Side-chain changes in a minibinder against a bacterial RES domain-containing protein

The starting design was an 84-residue minibinder that set several beta strands and their connecting loops against a bacterial RES domain-containing protein.

Target sequence: MPVAWRIVPPSRVADAFSGEGARLFGGRWNPVGVPVVYAAESKALAALEILVHVDDAELLGDYLCMPVSFDKRMLSVLGFEDLPGDWRDCPPPASTQGLGDRWVRGQSSVVLEVPSVLIPGESNYLINPRHPNFGKLRIGAPEPFEFDPRLLK

Starting binder sequence: HRERMAEVRVLWGGVPVRAPVAESAVRAGRRQRSTITAEGDTFIVIVQVRRLPADRIRVRIFLFDDDDYSYFDRVVPSSSLVRR

Predicted starting complex, target first:
């Protein structure tokens, strides 16, 4: 049973799996207007996604870590041949956003595995909160998550 | 004792966004932790404002809501920074 991880501030726990941030502001794999939940294959990858934007420990606040587990049958994997050539671009390109939009509307799976831009060979999981089988995901209780102070020396 | 505050006001993908910012961090061009409110929800962000020539500012906002990132990066008139 695969497990994915989200790290969220305490103020966002109630909406951690709503996809509201992505709906409002867009993400790499979704355009504005499309709710998608982003989770990492590991706690370490989830933590690195925060750390790349933080250059001072004073900018880190309190965080909680939430697991989500699901049956492999709920998971699709983005094929390498379907990966747009500009998928790593910053800011996120229309190509990857359009791919996620089509996946959400097509409802082919509740979870989609996509490559991490940050760590080659590792994956993030997209979760469609509007999928009929969303309720079959097992969302675990939030746990305190603390960055080791040595990470931002 | 209270830090002197201003507010950045921009449109992010058509969504009005207001972010309180400390004036000292703006003067230094440093990143700072802030919040934005959109459609009744509050999100934790990192904001950086840098002053540019010709009465402009560069505004960068990084959203911590997701494991992938959402960000805003635009040059706007300095009037988008409103003193409190």
């Amino acid at each position: 049973m695969p497990v994915a991880w989200r790290i969220v501030p305490p103020s966002r726990v109630a909406d951690a799996f709503s996809g509201e941030g992505a709906r409002l502001f867009g993400g790499r794999w979704n355009p504005v207007g499309v709710p998608v939940v982003y989770a990492a294959e590991s706690k370490a990858l989830a933590a690195l996604e925060i750390l790349v934007h933080v250059d001072d420990a004073e900018l880190l606040g309190d965080y909680l870590c939430m697991p989500v587990s699901f049956d492999k049958r709920m998971l699709s994997v983005l094929g390498f041949e379907d990966l747009p050539g500009d998928w790593r671009d910053c800011p996120p390109p229309a190509s990857t956003q359009g791919l996620g939009d089509r996946w959400v509307r097509g409802q082919s799976s509740v979870v989609l595995e996509v490559p991490s831009v940050l760590i080659p060979g590792e994956s993030n999981y997209l979760i469609n909160p509007r999928h009929p089988n969303f309720g079959k995901l097992r969302i675990g209780a939030p746990e305190p998550f603390e960055f080791d102070p040595r990470l931002l020396k | 004792h209270r830090e002197r505050m201003a507010e950045v006001r921009v449109l992010w993908g058509g969504v009005p966004v207001r972010a309180p910012v400390a004036e000292s961090a703006v003067r230094a061009g440093r990143r700072q932790r802030s919040t934005i409110t959109a459609e009744g929800d509050t999100f934790i962000v990192i904001v950086q404002v840098r002053r540019l020539p010709a009465d402009r500012i560069r505004v960068r906002i990084f959203l911590f809501d997701d494991d992938d990132y959402s960000y805003f990066d635009r040059v706007v008139p300095s009037s988008s920074l409103v003193r409190r």

Binder residues Trp12, Ile36, Ala38, Phe43 and Leu63 gathered around target Phe25, while binder Arg31, Ile46, Phe62 and Phe64 met the target between Ile50 and Leu59. An acidic binder loop, Asp65 to Asp68, lay near target Arg6, Arg12, Tyr38 and Glu49. All structures and effects on binding described here were predicted by computation, and none was measured. Each variant was made from, and compared with, the best design up to that point, called the parent sequence.

The variant F43A/Y71M ranked far worse than the starting design. Binder Phe43 had rested against target Arg12, Gly21, Leu24 and Phe25, and binder Tyr71 against target Cys90. The variant could not be placed reliably, so its contacts were unknown. Removing a well-surrounded phenyl ring was a plausible cause, although the two changes were not separated.

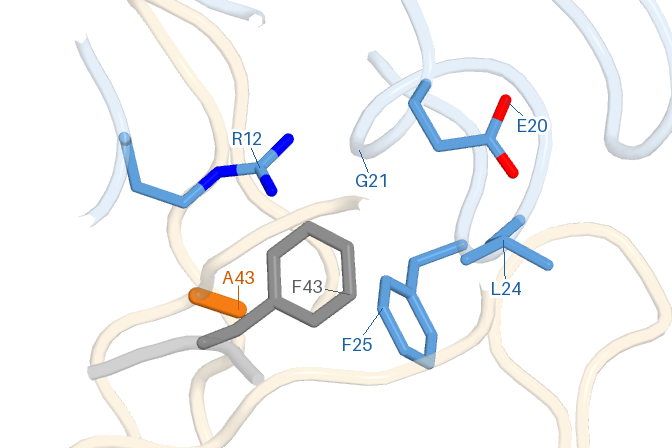
F43A laid onto the parent's pose near target Arg12, Leu24 and Phe25, with the old side chain gray, the new one orange and target residues blue. Only one of the repeated predictions is pictured each time, with dashes for its possible hydrogen bonds; only those that persist from model to model count as bonds in the text.

E39I/F64W was predicted to impair binding. In the parent sequence, Glu39 formed a salt bridge with target Arg23 and touched Leu24, while binder Phe64 lay against target Ile50 and Val54. Isoleucine could not keep the salt bridge, and tryptophan may have been too bulky, but no dependable arrangement of the complex emerged to support either reading.

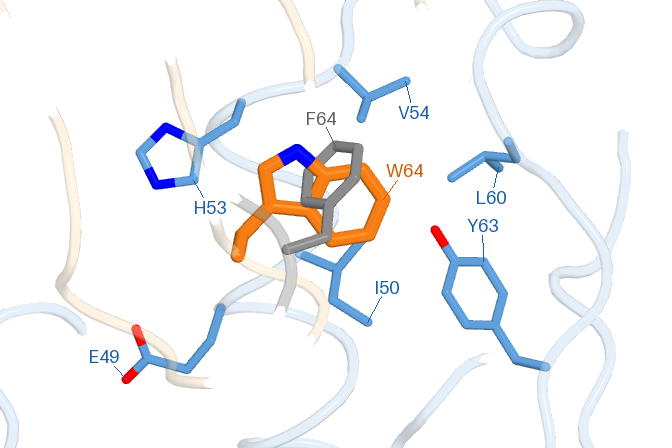
F64W among target Ile50, His53, Val54, Leu60 and Tyr63.

The single change Y69D was computed to be favorable and was carried forward. Tyrosine at this binder loop position had leaned on target Cys90, whereas aspartate lay against target Arg28 and formed a salt bridge with it. The new charge pair apparently outweighed both the lost ring contact and the nearness of the negatively charged target Glu49.

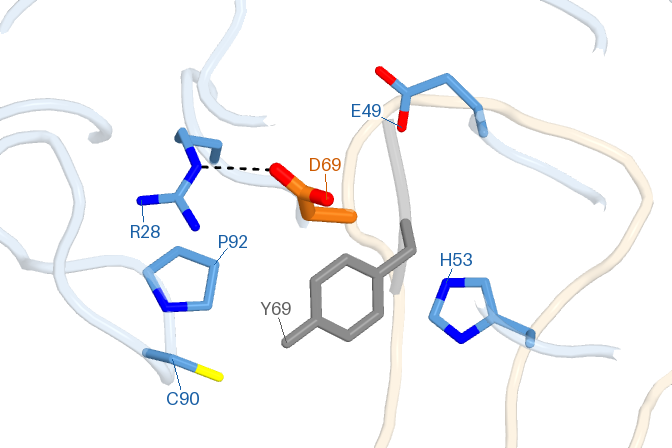
Y69D with target Arg28, Glu49 and Cys90.

R31Q ranked better and joined the parent sequence. The binder's loop arginine had touched target His53 and hydrogen-bonded to its backbone. Glutamine kept that bond, added another to the backbone of target Asp55, and settled against Asp55 and Leu59. Its shorter side chain, able both to donate and to accept hydrogen bonds, probably suited this stretch of exposed backbone.

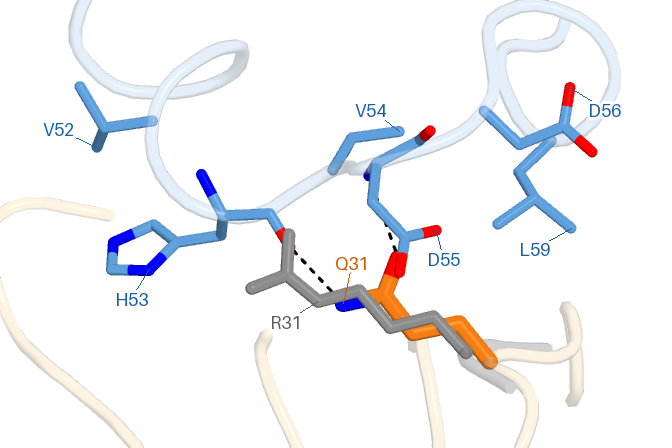
R31Q beside target His53, Asp55 and Leu59.

F43V/F64V was inferior by the score. On the binder strand, Val43 still reached target Phe25 but no longer Arg12, Gly21 or Leu24. In the binder loop, Val64 gave up packing against target Ile50, Val54 and Tyr63, making a hydrogen bond to Tyr63 through its backbone. Both changes removed nonpolar surface, and new contacts elsewhere, such as binder Tyr71 against target His53, evidently did not compensate.

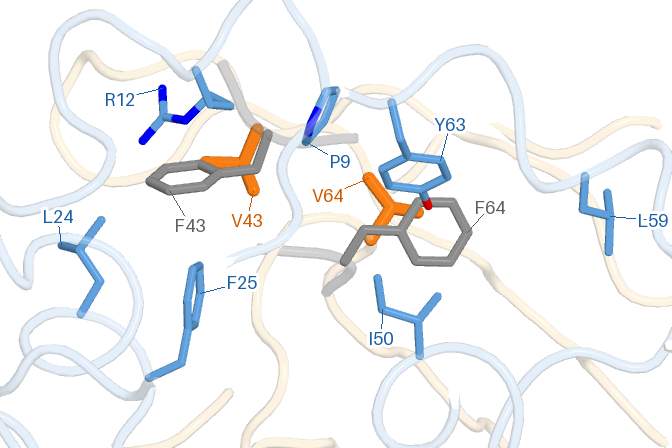
F43V and F64V with target Arg12, Leu24, Phe25, Ile50 and Tyr63.

With D68T, the ranking was essentially unchanged, and the parent sequence was retained. Binder Asp68 had touched target Tyr38 while lying near the like charge of Glu49. Threonine removed that charge, kept the Tyr38 contact, reached target Ala22 and paired its backbone with that of target Arg28. The contacts did not explain why these apparent gains brought no advantage.

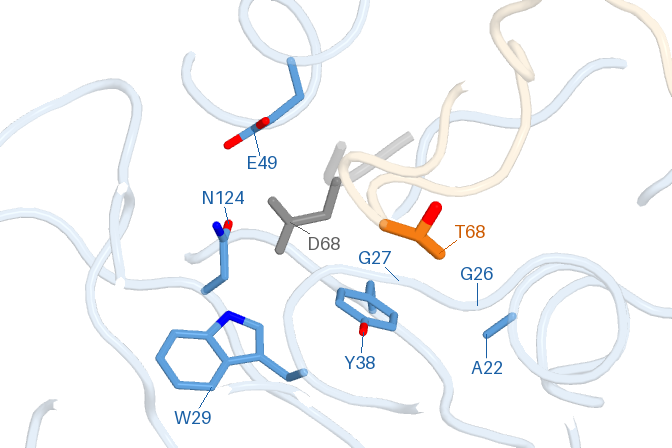
D68T near target Ala22, Tyr38 and Glu49.

D68Q/S70Q was predicted to be tolerated, with no gain, and was not kept. Binder Gln68 lay against target Glu49 without charge repulsion, and its backbone hydrogen-bonded to target His53. Binder Ser70, however, had bonded to the backbone of target Gly26, and the longer Gln70 only grazed that region. A gain at one position may have offset a loss at the other.

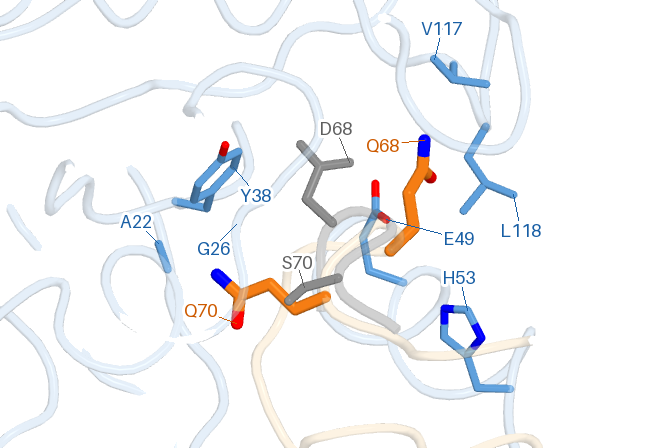
D68Q and S70Q with target Ala22, Gly26, Glu49 and His53.

The change W12M, in the binder's first strand, was computed to be unfavorable. Tryptophan had rested on target Phe25, and methionine touched both Phe25 and Leu24. Other contacts shifted, with binder Ala38 gaining target Leu24 and binder Phe43 losing target Gly21. Reaching an extra neighbor did not help, perhaps because a flexible chain covered Phe25 less well than a broad, rigid ring.

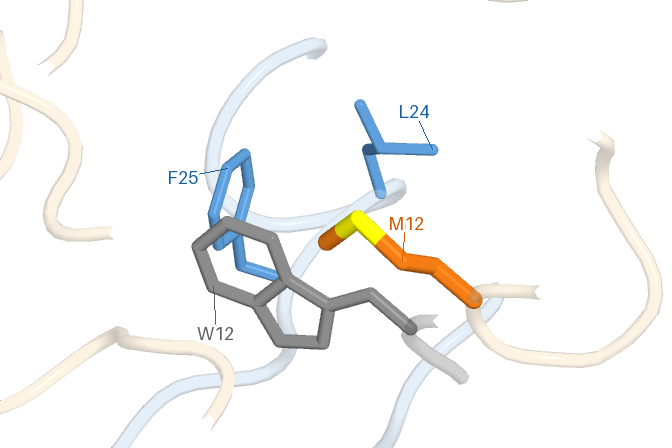
W12M beside target Leu24 and Phe25.

W12Y/I44M ranked worse than the parent sequence. Binder Tyr12 stayed on target Phe25, but binder Met44 made no lasting contact where isoleucine had met target Pro9. Either the smaller ring or the lost proline contact could have been responsible. Together with W12M, the result suggested a preference for tryptophan at position 12.

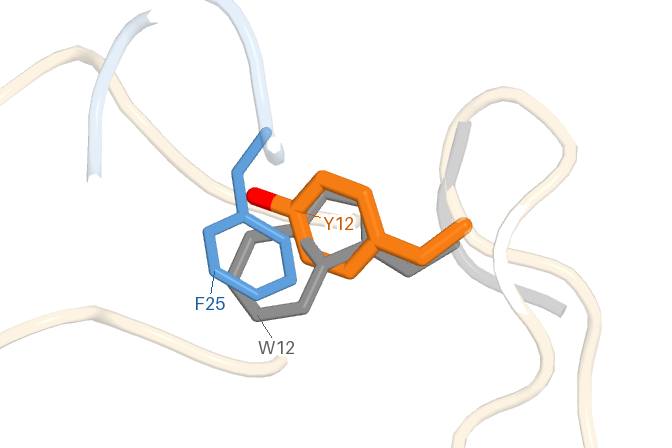
W12Y next to target Phe25.

The double change F62A/D67A was computed to be neutral and was not adopted. Binder Ala62 still touched target His53, as phenylalanine had. Binder Asp67 had only brushed target Glu49, whereas Ala67 fitted against target Ala22 and Tyr38. Either the original side chains contributed little in this setting, or opposing effects canceled.

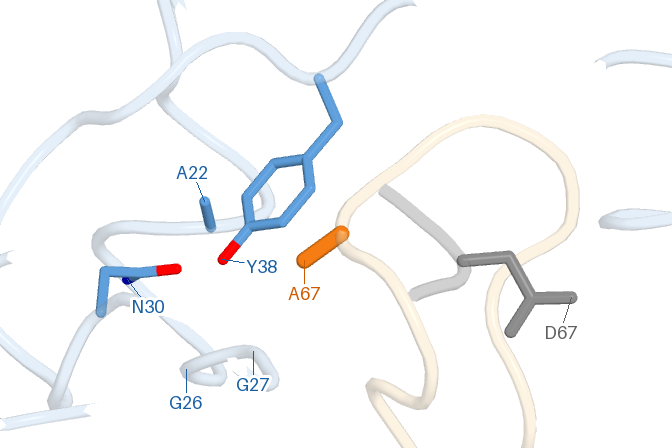
D67A near target Ala22 and Tyr38, with the old binder laid onto the new pose.

D41I/F64L was predicted to improve binding, and both changes were carried forward. Asp41, on a binder strand, had sat near target Asp15 and Glu20, and isoleucine replaced this like-charge pairing with packing against Glu20. Binder Leu64, like Val64 before it, lost the phenyl ring's contacts and bonded through its backbone to target Tyr63. Elsewhere, binder Val17 reached target Phe25, and binder Arg33 bonded to the backbone of target Leu59 and Leu60. Relief of repulsion was a reasonable explanation, but neither change was tested alone.

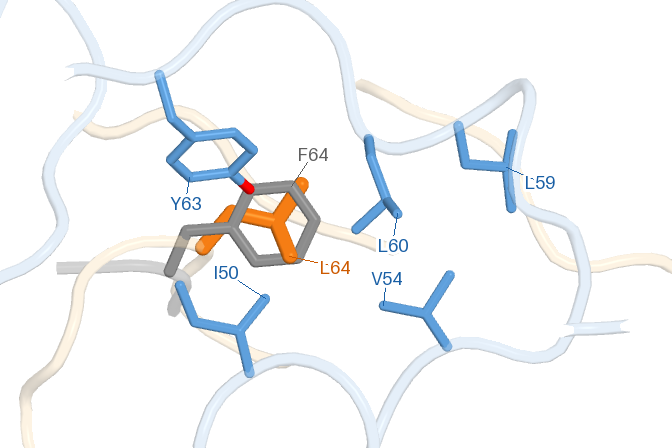
F64L among target Ile50, Val54, Leu59, Leu60 and Tyr63.

V15N/D66G was superior by the score and became the parent sequence. In the binder's second strand, Val15 had touched target Phe25, whereas asparagine hydrogen-bonded to the backbone of target Leu24. Binder Asp66 had by then made only glancing contacts, including target Arg6, Ile7 and Tyr38, and glycine merely skimmed Arg6 and Ile7. Binder Ala38 also gained packing against target Leu24 and Phe25. The benefit may have come from the new hydrogen bond, from a more pliable loop with less charge, or from both.

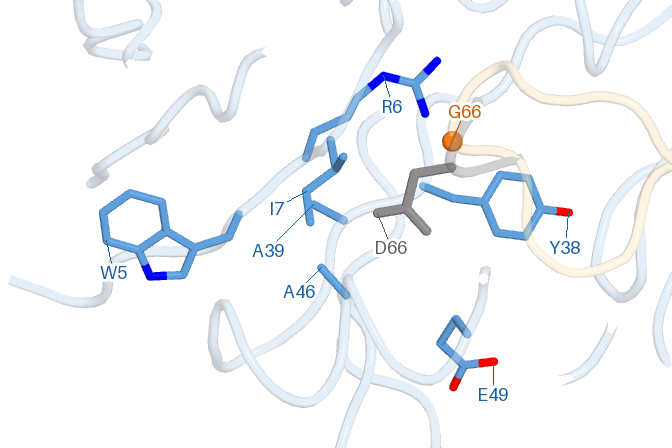
D66G near target Trp5, Arg6, Ile7 and Tyr38.

R33H/E39Y was predicted to be damaging. Binder Arg33 had bonded to the backbone of both target Leu59 and Leu60, but the shorter histidine bonded only to Leu59 and rested against it. Binder Tyr39 kept glutamate's contact with target Leu24 without the salt bridge to Arg23, and neighboring binder Ala38 came away from target Leu24 and Phe25. Any of these losses could have contributed.

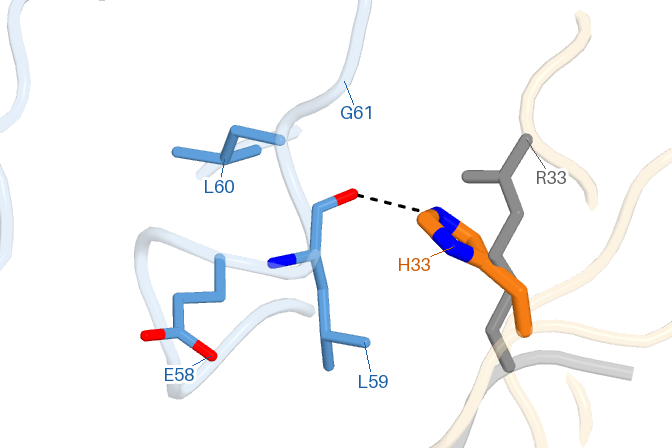
R33H beside target Glu58, Leu59, Leu60 and Gly61.

F62W/D69A ranked about level with the parent sequence and was not retained. Binder Trp62 added a hydrogen bond to the existing contact with target His53. Binder Ala69 touched target Arg28 and Pro92 but could not form the salt bridge. The new bond may have made up for that loss, or part of the earlier benefit of Y69D may have come simply from removing tyrosine.

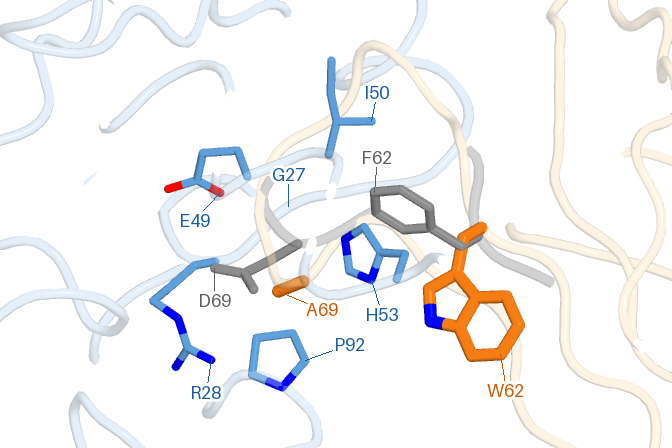
F62W and D69A with target Arg28, His53 and Pro92.

The charge reversal E39R left predicted binding about the same, so glutamate stayed. Arginine in this binder loop still touched target Leu24, but faced target Arg23 with a like charge in place of a salt bridge. Glutamate had itself been close to the like-charged target Glu20, so these mixed surroundings may have favored neither sign. The lost salt bridge alone was therefore unlikely to explain the earlier variants containing E39I and E39Y.

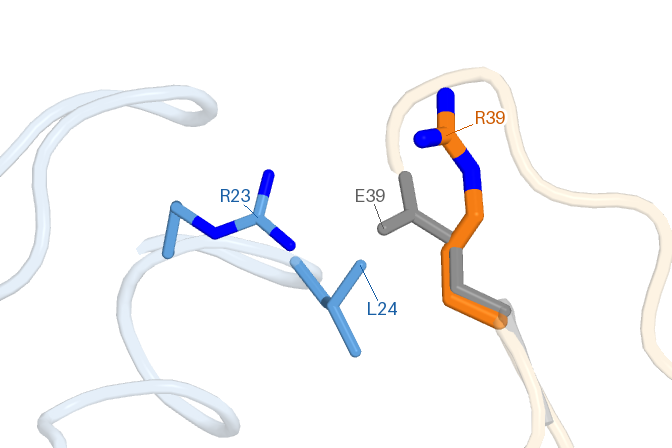
E39R next to target Arg23 and Leu24.

I44E/D68Q was predicted to be advantageous, and both changes were kept. Binder Glu44 preserved isoleucine's contact with target Pro9 and added a hydrogen bond to Ser11. Binder Asp68 had no stable contact in this parent, whereas Gln68 nestled against target Tyr38, Glu49 and Asn124. It hydrogen-bonded to Asn124 and the backbone of target Ala39, and its own backbone paired with that of target Arg28. Binder Asp65 meanwhile lost a salt bridge to target Arg6. Because D68Q had brought no gain alongside S70Q, the difference could have reflected Glu44, the retained Ser70 or the intervening changes to the loop.

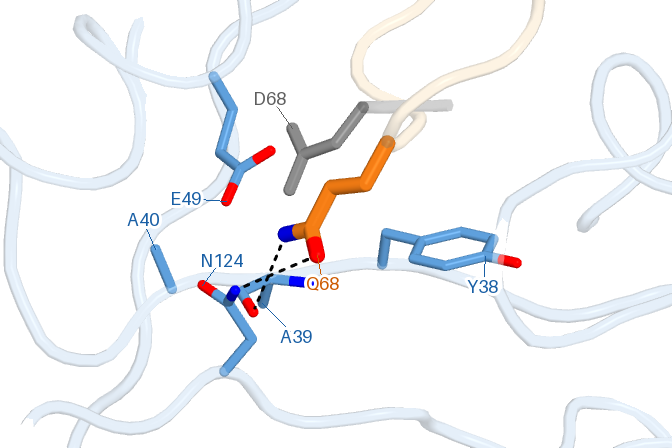
D68Q among target Tyr38, Ala39, Glu49 and Asn124.

This variant was the best overall. It carried V15N/R31Q/D41I/I44E/F64L/D66G/D68Q/Y69D, ranked far better than the starting design and had a confidently predicted interface.

Final binder sequence: HRERMAEVRVLWGGNPVRAPVAESAVRAGRQQRSTITAEGITFEVIVQVRRLPADRIRVRIFLLDGDQDSYFDRVVPSSSLVRR

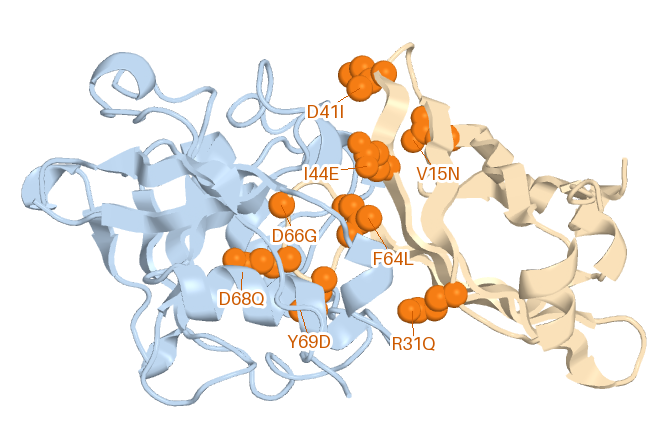
The final complex, with the target pale blue, the binder pale orange and the side chains that differ from the start as orange spheres.

Taken together, the predictions favored a nonpolar cradle around target Leu24 and Phe25, built from large aromatic side chains at binder positions 12 and 43 and supported by binder Val17, Ile36, Ala38 and Leu63. Around it they favored polar side chains able to reach the target's backbone: binder Asn15 at target Leu24, Gln31 at His53 and Asp55, Arg33 at Leu59 and Leu60, and Ser70 at Gly26. The best-ranked binder loop combined Leu64 and Gly66 with a neutral Gln68 beside target Glu49 and an Asp69 paired with target Arg28. On the strand carrying Phe43, it was accompanied by an uncharged Ile41 against target Glu20 and a hydrogen-bonding Glu44 at target Ser11. Of the adopted changes, only R31Q and Y69D were supported individually.

The predictions argued against smaller side chains at binder positions 12 and 43 and, less certainly, against tryptophan at 64, histidine at 33 and acidic residues at 41 and 68. Positions 39, 62 and 67 appeared more permissive. Overall, they favored keeping the aromatic cover on target Phe25, adding hydrogen bonds around it and avoiding negative charge near the target's acidic residues unless a positive partner was within reach.